Target: UPF0102 protein ACU52_00720, from Prevotellaceae.

Target sequence: MAEHNNIGRWGEQKAAEYLEQHGFRIIWRDWRDGHRDIDIVAIDADCLVVVEVKTRRNADFMAPEQAVDARKIRNLSLAAAKFVRANNIEMPVRFDIVSVTGVPGGPCEINHIEDAFLPLSY

Starting nanobody, numbered sequentially along the chain: QVQLVESGGGLVQPGGRLRLSCAASGFISGIFVYQWYRQSPGTERELVAAILVRTDKTDYGDSVKGRFTISRDNAKTTVYLEMNSLKPEDTATYYCSAVRGPEPYWGRGTQVTVSS

All structures and binding effects here are model predictions, and experiments might show something different.

## Step 1: P102I

P102I, in CDR3 of the starting design, was predicted to be strongly deleterious. The proline had rested against target D46 and M91, whereas the variant could not be placed reliably on the target. Proline restricts the backbone, so it may have held the loop in a shape that isoleucine could not maintain. The starting design was kept.

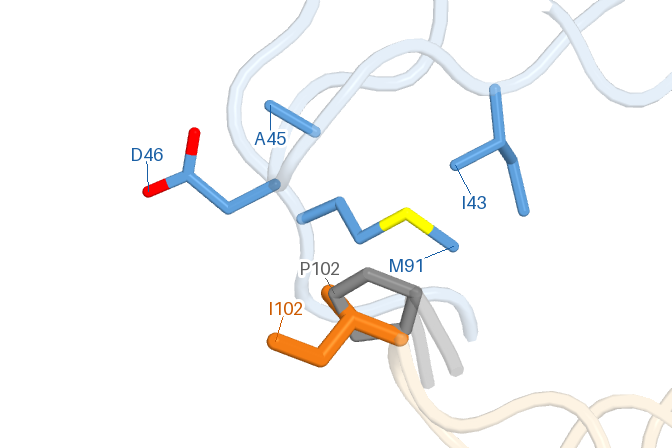
P102I beside target D46 and M91, with the old side chain in gray, the new one in orange and target residues in blue. In every panel, a dashed line is a polar contact in that particular model; the text goes by what most predictions agree on, which may be fewer bonds.

## Step 2: I51V+L52F+K57N+S97V

Predicted affinity decreased sharply with I51V+L52F+K57N+S97V, and the set was dropped. In CDR2, L52 and K57 had lain against target W28 and W31, while I51 only grazed W28. In CDR3, S97 had hydrogen-bonded to target R25. No dependable binding mode emerged for the variant. Disturbed packing around the tryptophans was one possible cause, but no single substitution could be blamed.

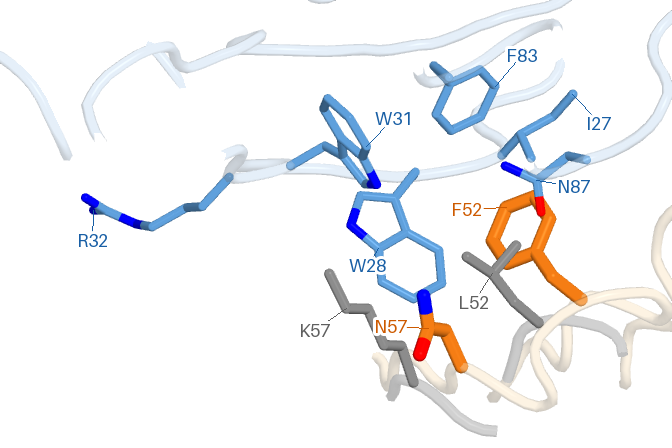
L52F and K57N near target W28, W31, F83 and N87.

## Step 3: A50K+L52T

The CDR2 pair A50K+L52T came out far behind the starting design in the prediction and was discarded. Both original residues had touched target W28, with binder L52 also reaching target W31 and N87. The variant's placement was uncertain. A long, charged lysine may have fitted poorly in the space of an alanine, and threonine offered less nonpolar surface than leucine.

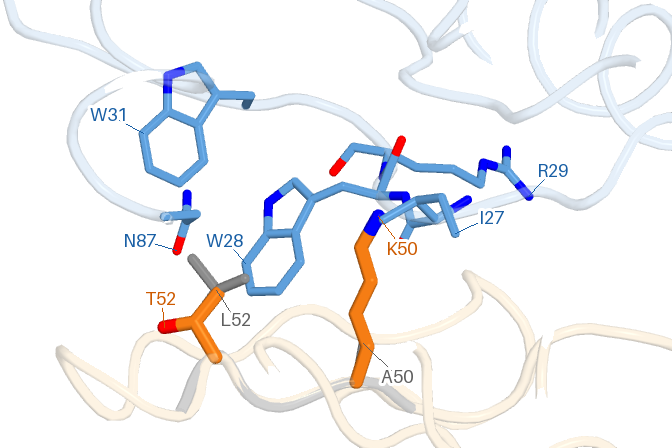
A50K and L52T, overlaid on the earlier design's pose, near target W28, W31 and N87.

## Step 4: V33T+D59S

Combining CDR1 and CDR2 substitutions in V33T+D59S greatly decreased predicted affinity, so neither was kept. Binder V33 had only brushed target I27, but binder D59 had contacted target W28 and R29 and hydrogen-bonded to the R29 backbone. Serine may have been too short to do the same, though there was no trustworthy model of the complex in which to check.

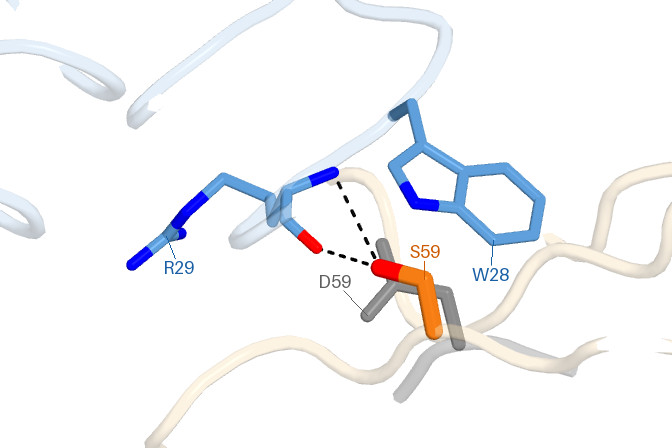
D59S beside target W28 and R29.

## Step 5: R54P+S97H

R54P+S97H was predicted to be deleterious, leaving the starting design in place. In CDR2, proline traded the arginine's hydrogen bond to the target A86 backbone for contact with target N87. In CDR3, histidine scarcely reached target R25, to which serine had hydrogen-bonded. Binder Q35 and Y37 also let go of R25. New contacts elsewhere, including binder L52 with target F83, apparently did not compensate.

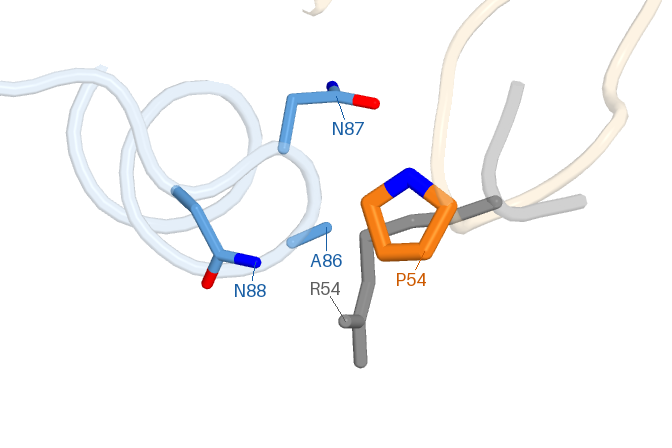
R54P near target A86, N87 and N88.

## Step 6: V33G+G101I

With V33G+G101I, predicted affinity fell steeply, and the pair was rejected. Binder V33 had made only marginal contact with target I27, as had binder G101 with target I43 and M91, so direct contacts explained little. The variant had no well-defined position on the target. Adding a glycine to CDR1 and removing one from CDR3 may have altered the loops' shapes.

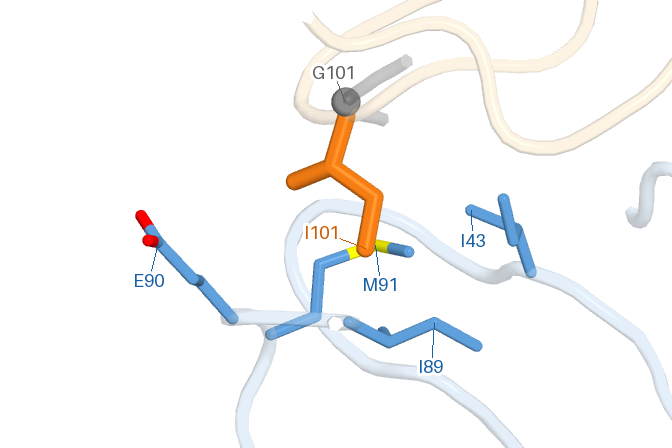
G101I, overlaid on the earlier design's pose, near target I43, I89, E90 and M91.

## Step 7: R54F+V99T

R54F+V99T was predicted to be beneficial and became the best design so far. Phenylalanine in CDR2 lay against target N87, replacing the hydrogen bond to the target A86 backbone. In CDR3, valine had only skimmed target R25, whereas the similarly sized threonine sat against it and formed a hydrogen bond.

Target R25 also gained a bond to the binder P102 backbone while losing binder Q35, Y37 and S97. That rearrangement had appeared in step 5 too, so the benefit more likely came from the new side chains, in unknown shares.

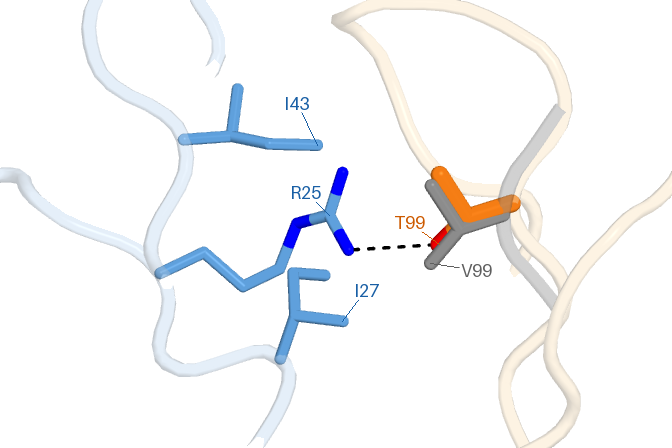
V99T beside target R25, I27 and I43.

## Step 8: V33P+K57E+T99S+R100K

In the prediction, V33P+K57E+T99S+R100K came out far behind the step 7 design, which was retained. Binder P33 still touched target I27, and binder position 100 had no stable contact before or after. Binder E57 exchanged packing against target W28 and W31 for a hydrogen bond to W31, while binder S99 kept the bond to target R25 but lost the packing. Reduced side-chain contact or a proline-distorted CDR1 could have been responsible.

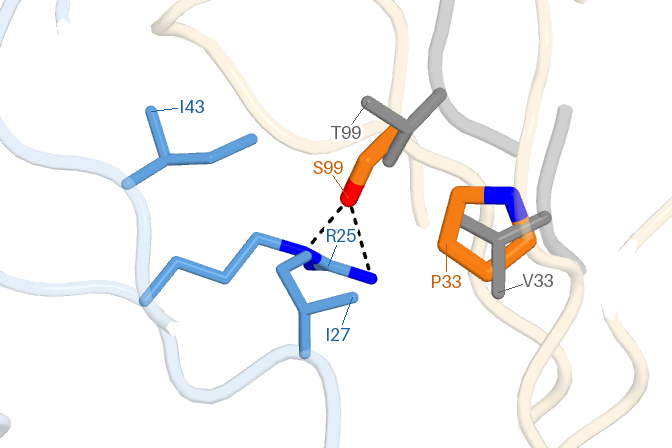
T99S and V33P near target R25, I27 and I43.

## Step 9: P104A

Predicted affinity increased with P104A in CDR3, and the substitution was carried forward. Alanine lay against target R25 as proline had, and binder framework residue R45 gained a salt bridge to target E20. A methyl group seemed sufficient here, and removing the ring may have let the nanobody settle a little differently.

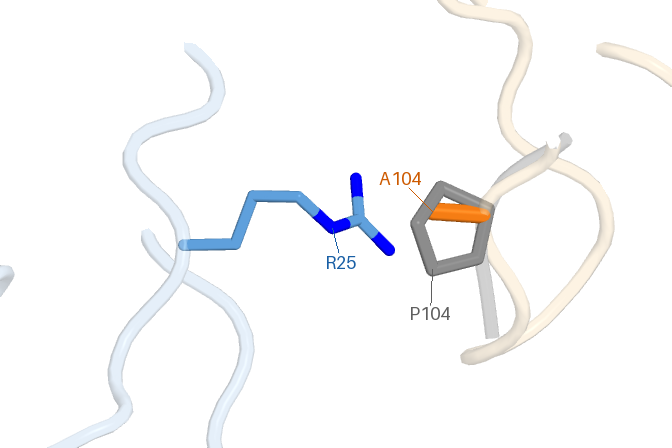
P104A beside target R25.

## Step 10: G101R

G101R, in CDR3, was predicted to be deleterious relative to the step 9 design and was not kept. Like glycine, arginine only grazed target I43 and M91. It also came near target R25 and E90 but formed no salt bridge with the glutamate, and binder L47 lost contact with target I26. Together with step 6, this suggested that the loop was better served by glycine's small size or flexibility.

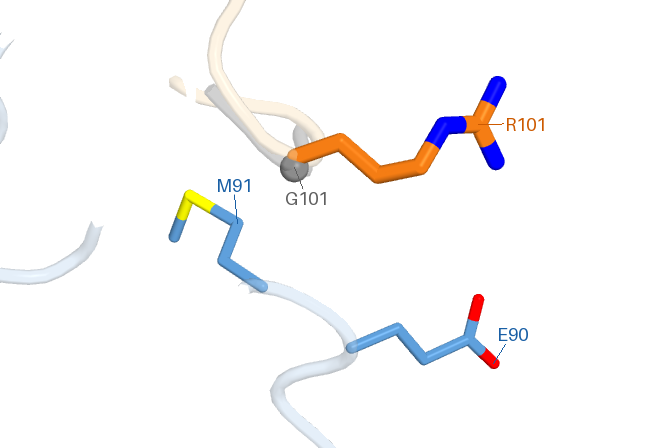
G101R near target E90 and M91.

## Step 11: D59Y

The single CDR2 substitution D59Y decreased predicted affinity and was set aside. Tyrosine lay against target W28 and R29 but lacked the aspartate's hydrogen bond to the R29 backbone. That bond therefore seemed to be worth more than the added aromatic surface.

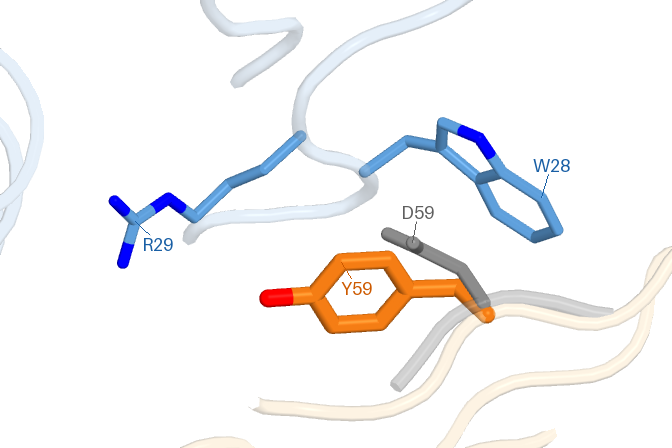
D59Y beside target W28 and R29.

## Step 12: Q35L+A50I+F54L+A104Q

Q35L+A50I+F54L+A104Q was predicted to be highly deleterious, and the step 9 design stayed. Leucine at binder position 35 could not reproduce glutamine's hydrogen bonds to the backbone of target I26 and I27, and binder Y37 lost its bond to I26 as well. Binder I50 added contact with target I27, binder L54 still met target N87 and N88, and binder Q104 gained a hydrogen bond to target R25. Unpaired backbone groups or crowding by the larger side chains may have contributed, but the effects could not be separated.

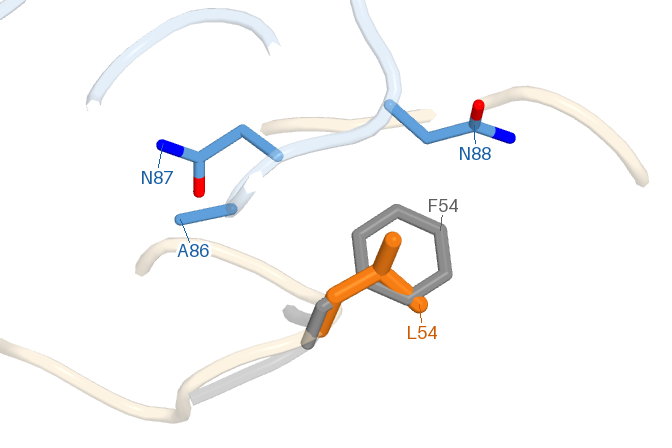
F54L near target A86, N87 and N88.

## Step 13: V33L+K57Q+D59R+E103D

V33L+K57Q+D59R+E103D came out ahead in the prediction and became the best design so far. The longer L33 in CDR1 reached target W28 as well as I27. In CDR2, Q57 stayed against W28 and hydrogen-bonded to target W31, while R59 kept the bond to the target R29 backbone and lay along that residue despite their shared positive charge. Binder D103 remained peripheral.

Binder L52 and T55 picked up target F83 and A86, respectively, while binder Q35 and Y37 lost their bonds to the target backbone. Fuller packing around W28 plausibly outweighed those losses, although no substitution could be credited alone.

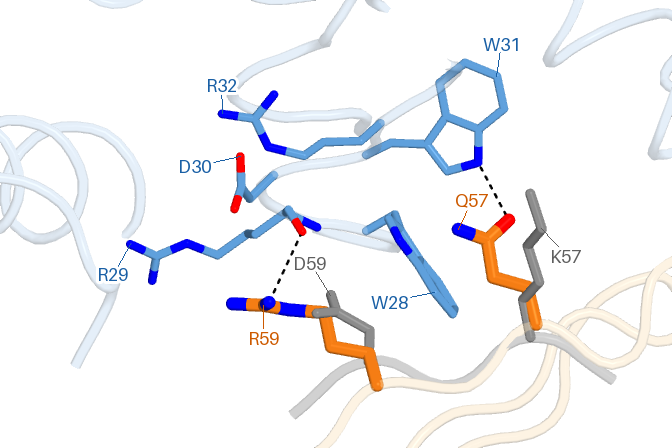
D59R and K57Q near target W28, R29 and W31.

## Step 14: T99V+P102F

A large decrease in predicted affinity followed T99V+P102F in CDR3, and the pair was dropped. Valine lacked the hydroxyl that had bonded to target R25. Phenylalanine still met target D46 and M91 and added C47, but the bond from the binder backbone to R25 was gone. The loop's polar hold on R25 probably mattered more than extra bulk.

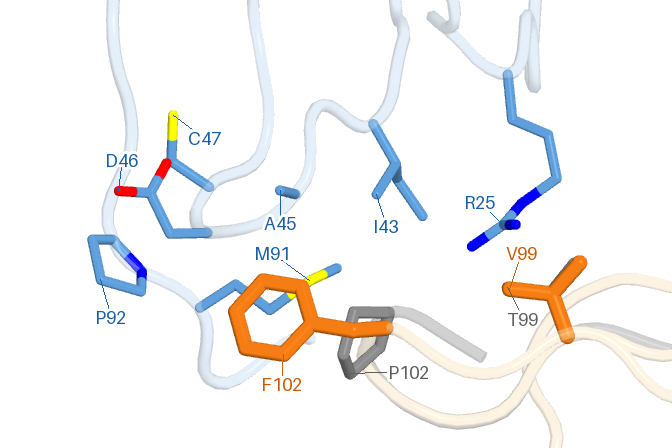
P102F and T99V near target R25, D46, C47 and M91.

## Step 15: R59F+A104I

R59F+A104I came out behind the step 13 design in the prediction and was not adopted. Phenylalanine kept contact with target W28 and R29 and removed the like-charge pairing, but lost the bond to the R29 backbone, as tyrosine had in step 11. Isoleucine still touched target R25, although binder P102 no longer bonded to that arginine. Either missing hydrogen bond could have explained the decline.

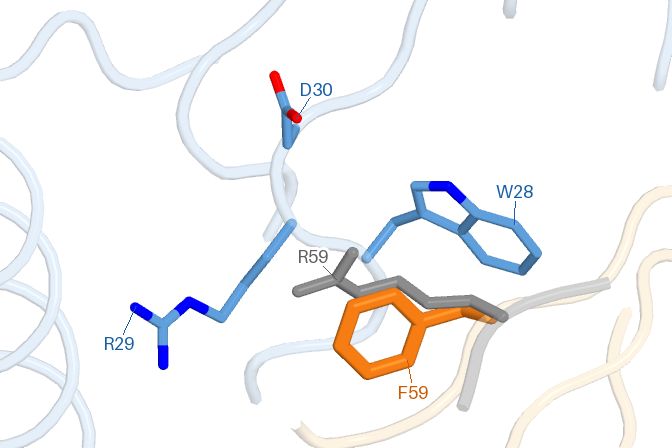
R59F beside target W28, R29 and D30.

## Step 16: D103E

The CDR3 reversion D103E was predicted to be neutral, so D103 stayed. Both acidic side chains made only glancing contact with target R25. This suggested that the gain in step 13 had come from among the other substitutions.

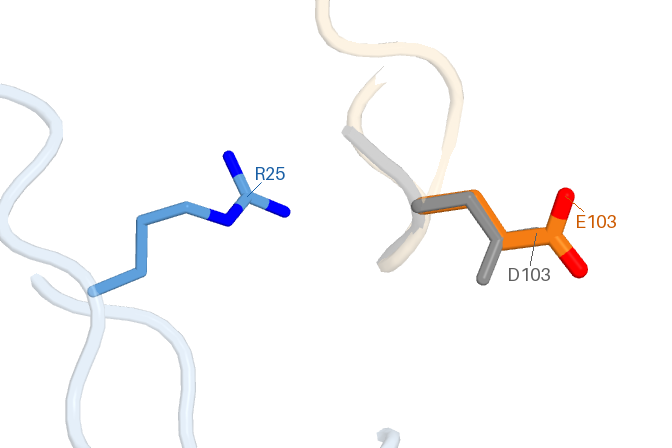
D103E near target R25.

## Step 17: L52I+T58M

Predicted affinity decreased greatly with the CDR2 pair L52I+T58M, which was rejected. Leucine had spanned target W28, F83 and N87, whereas isoleucine reached only W28. Binder T55 also lost target A86, and binder R59 no longer lay along target R29. Since binder position 58 hardly met the target in either form, isoleucine's branching close to the backbone was the likelier cause, though it was not tested alone.

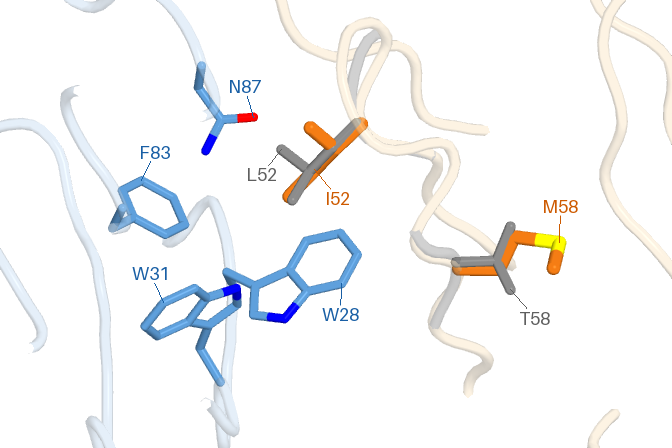
L52I and T58M near target W28, W31, F83 and N87.

## Final design

The best design overall came from step 13 and carried V33L+R54F+K57Q+D59R+V99T+E103D+P104A. It came out far ahead of the starting design in the prediction, with a confidently modelled interface.

Final sequence: QVQLVESGGGLVQPGGRLRLSCAASGFISGIFLYQWYRQSPGTERELVAAILVFTDQTRYGDSVKGRFTISRDNAKTTVYLEMNSLKPEDTATYYCSATRGPDAYWGRGTQVTVSS

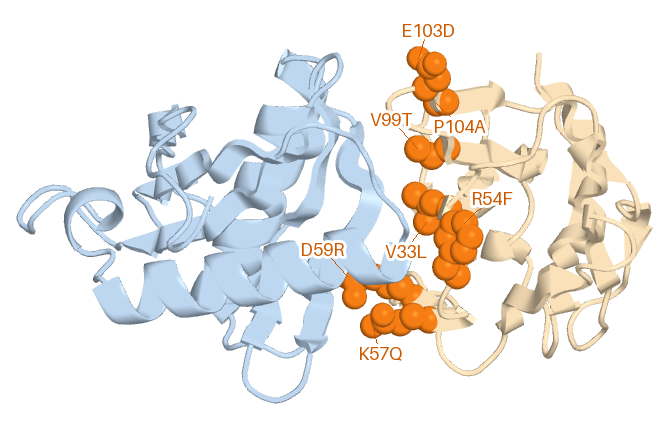
The whole final complex, with the target in pale blue, the binder in pale orange and side chains that differ from the start as orange spheres.

## What the predictions favored

The predictions favored close nonpolar packing around target I27 and W28, supplied by binder L33, a small A50 and an L52 that bridged to the target helix at F83 and N87. Binder F54 and T55 covered target A86 to N88, and binder F32 met target I27, I89 and M91. Beside this patch, the preferred side chains could both pack and hydrogen-bond: binder Q57 bonded to target W31, and binder R59 to the target R29 backbone.

In CDR3, the favored arrangement held target R25 through hydrogen bonds from binder T99 and the P102 backbone, with a small A104 alongside. The proline also covered target D46 and M91. Binder position 103 accepted either acidic residue.

Single substitutions argued against isoleucine at binder position 102, arginine in place of G101 and tyrosine at 59. Evidence from combined substitutions was less certain, but pointed against replacing L52, enlarging A50 or A104, and exchanging T99 for serine or valine. At positions 59 and 102, aromatic side chains came with the loss of a hydrogen bond, and the designs carrying them had lower predicted affinity.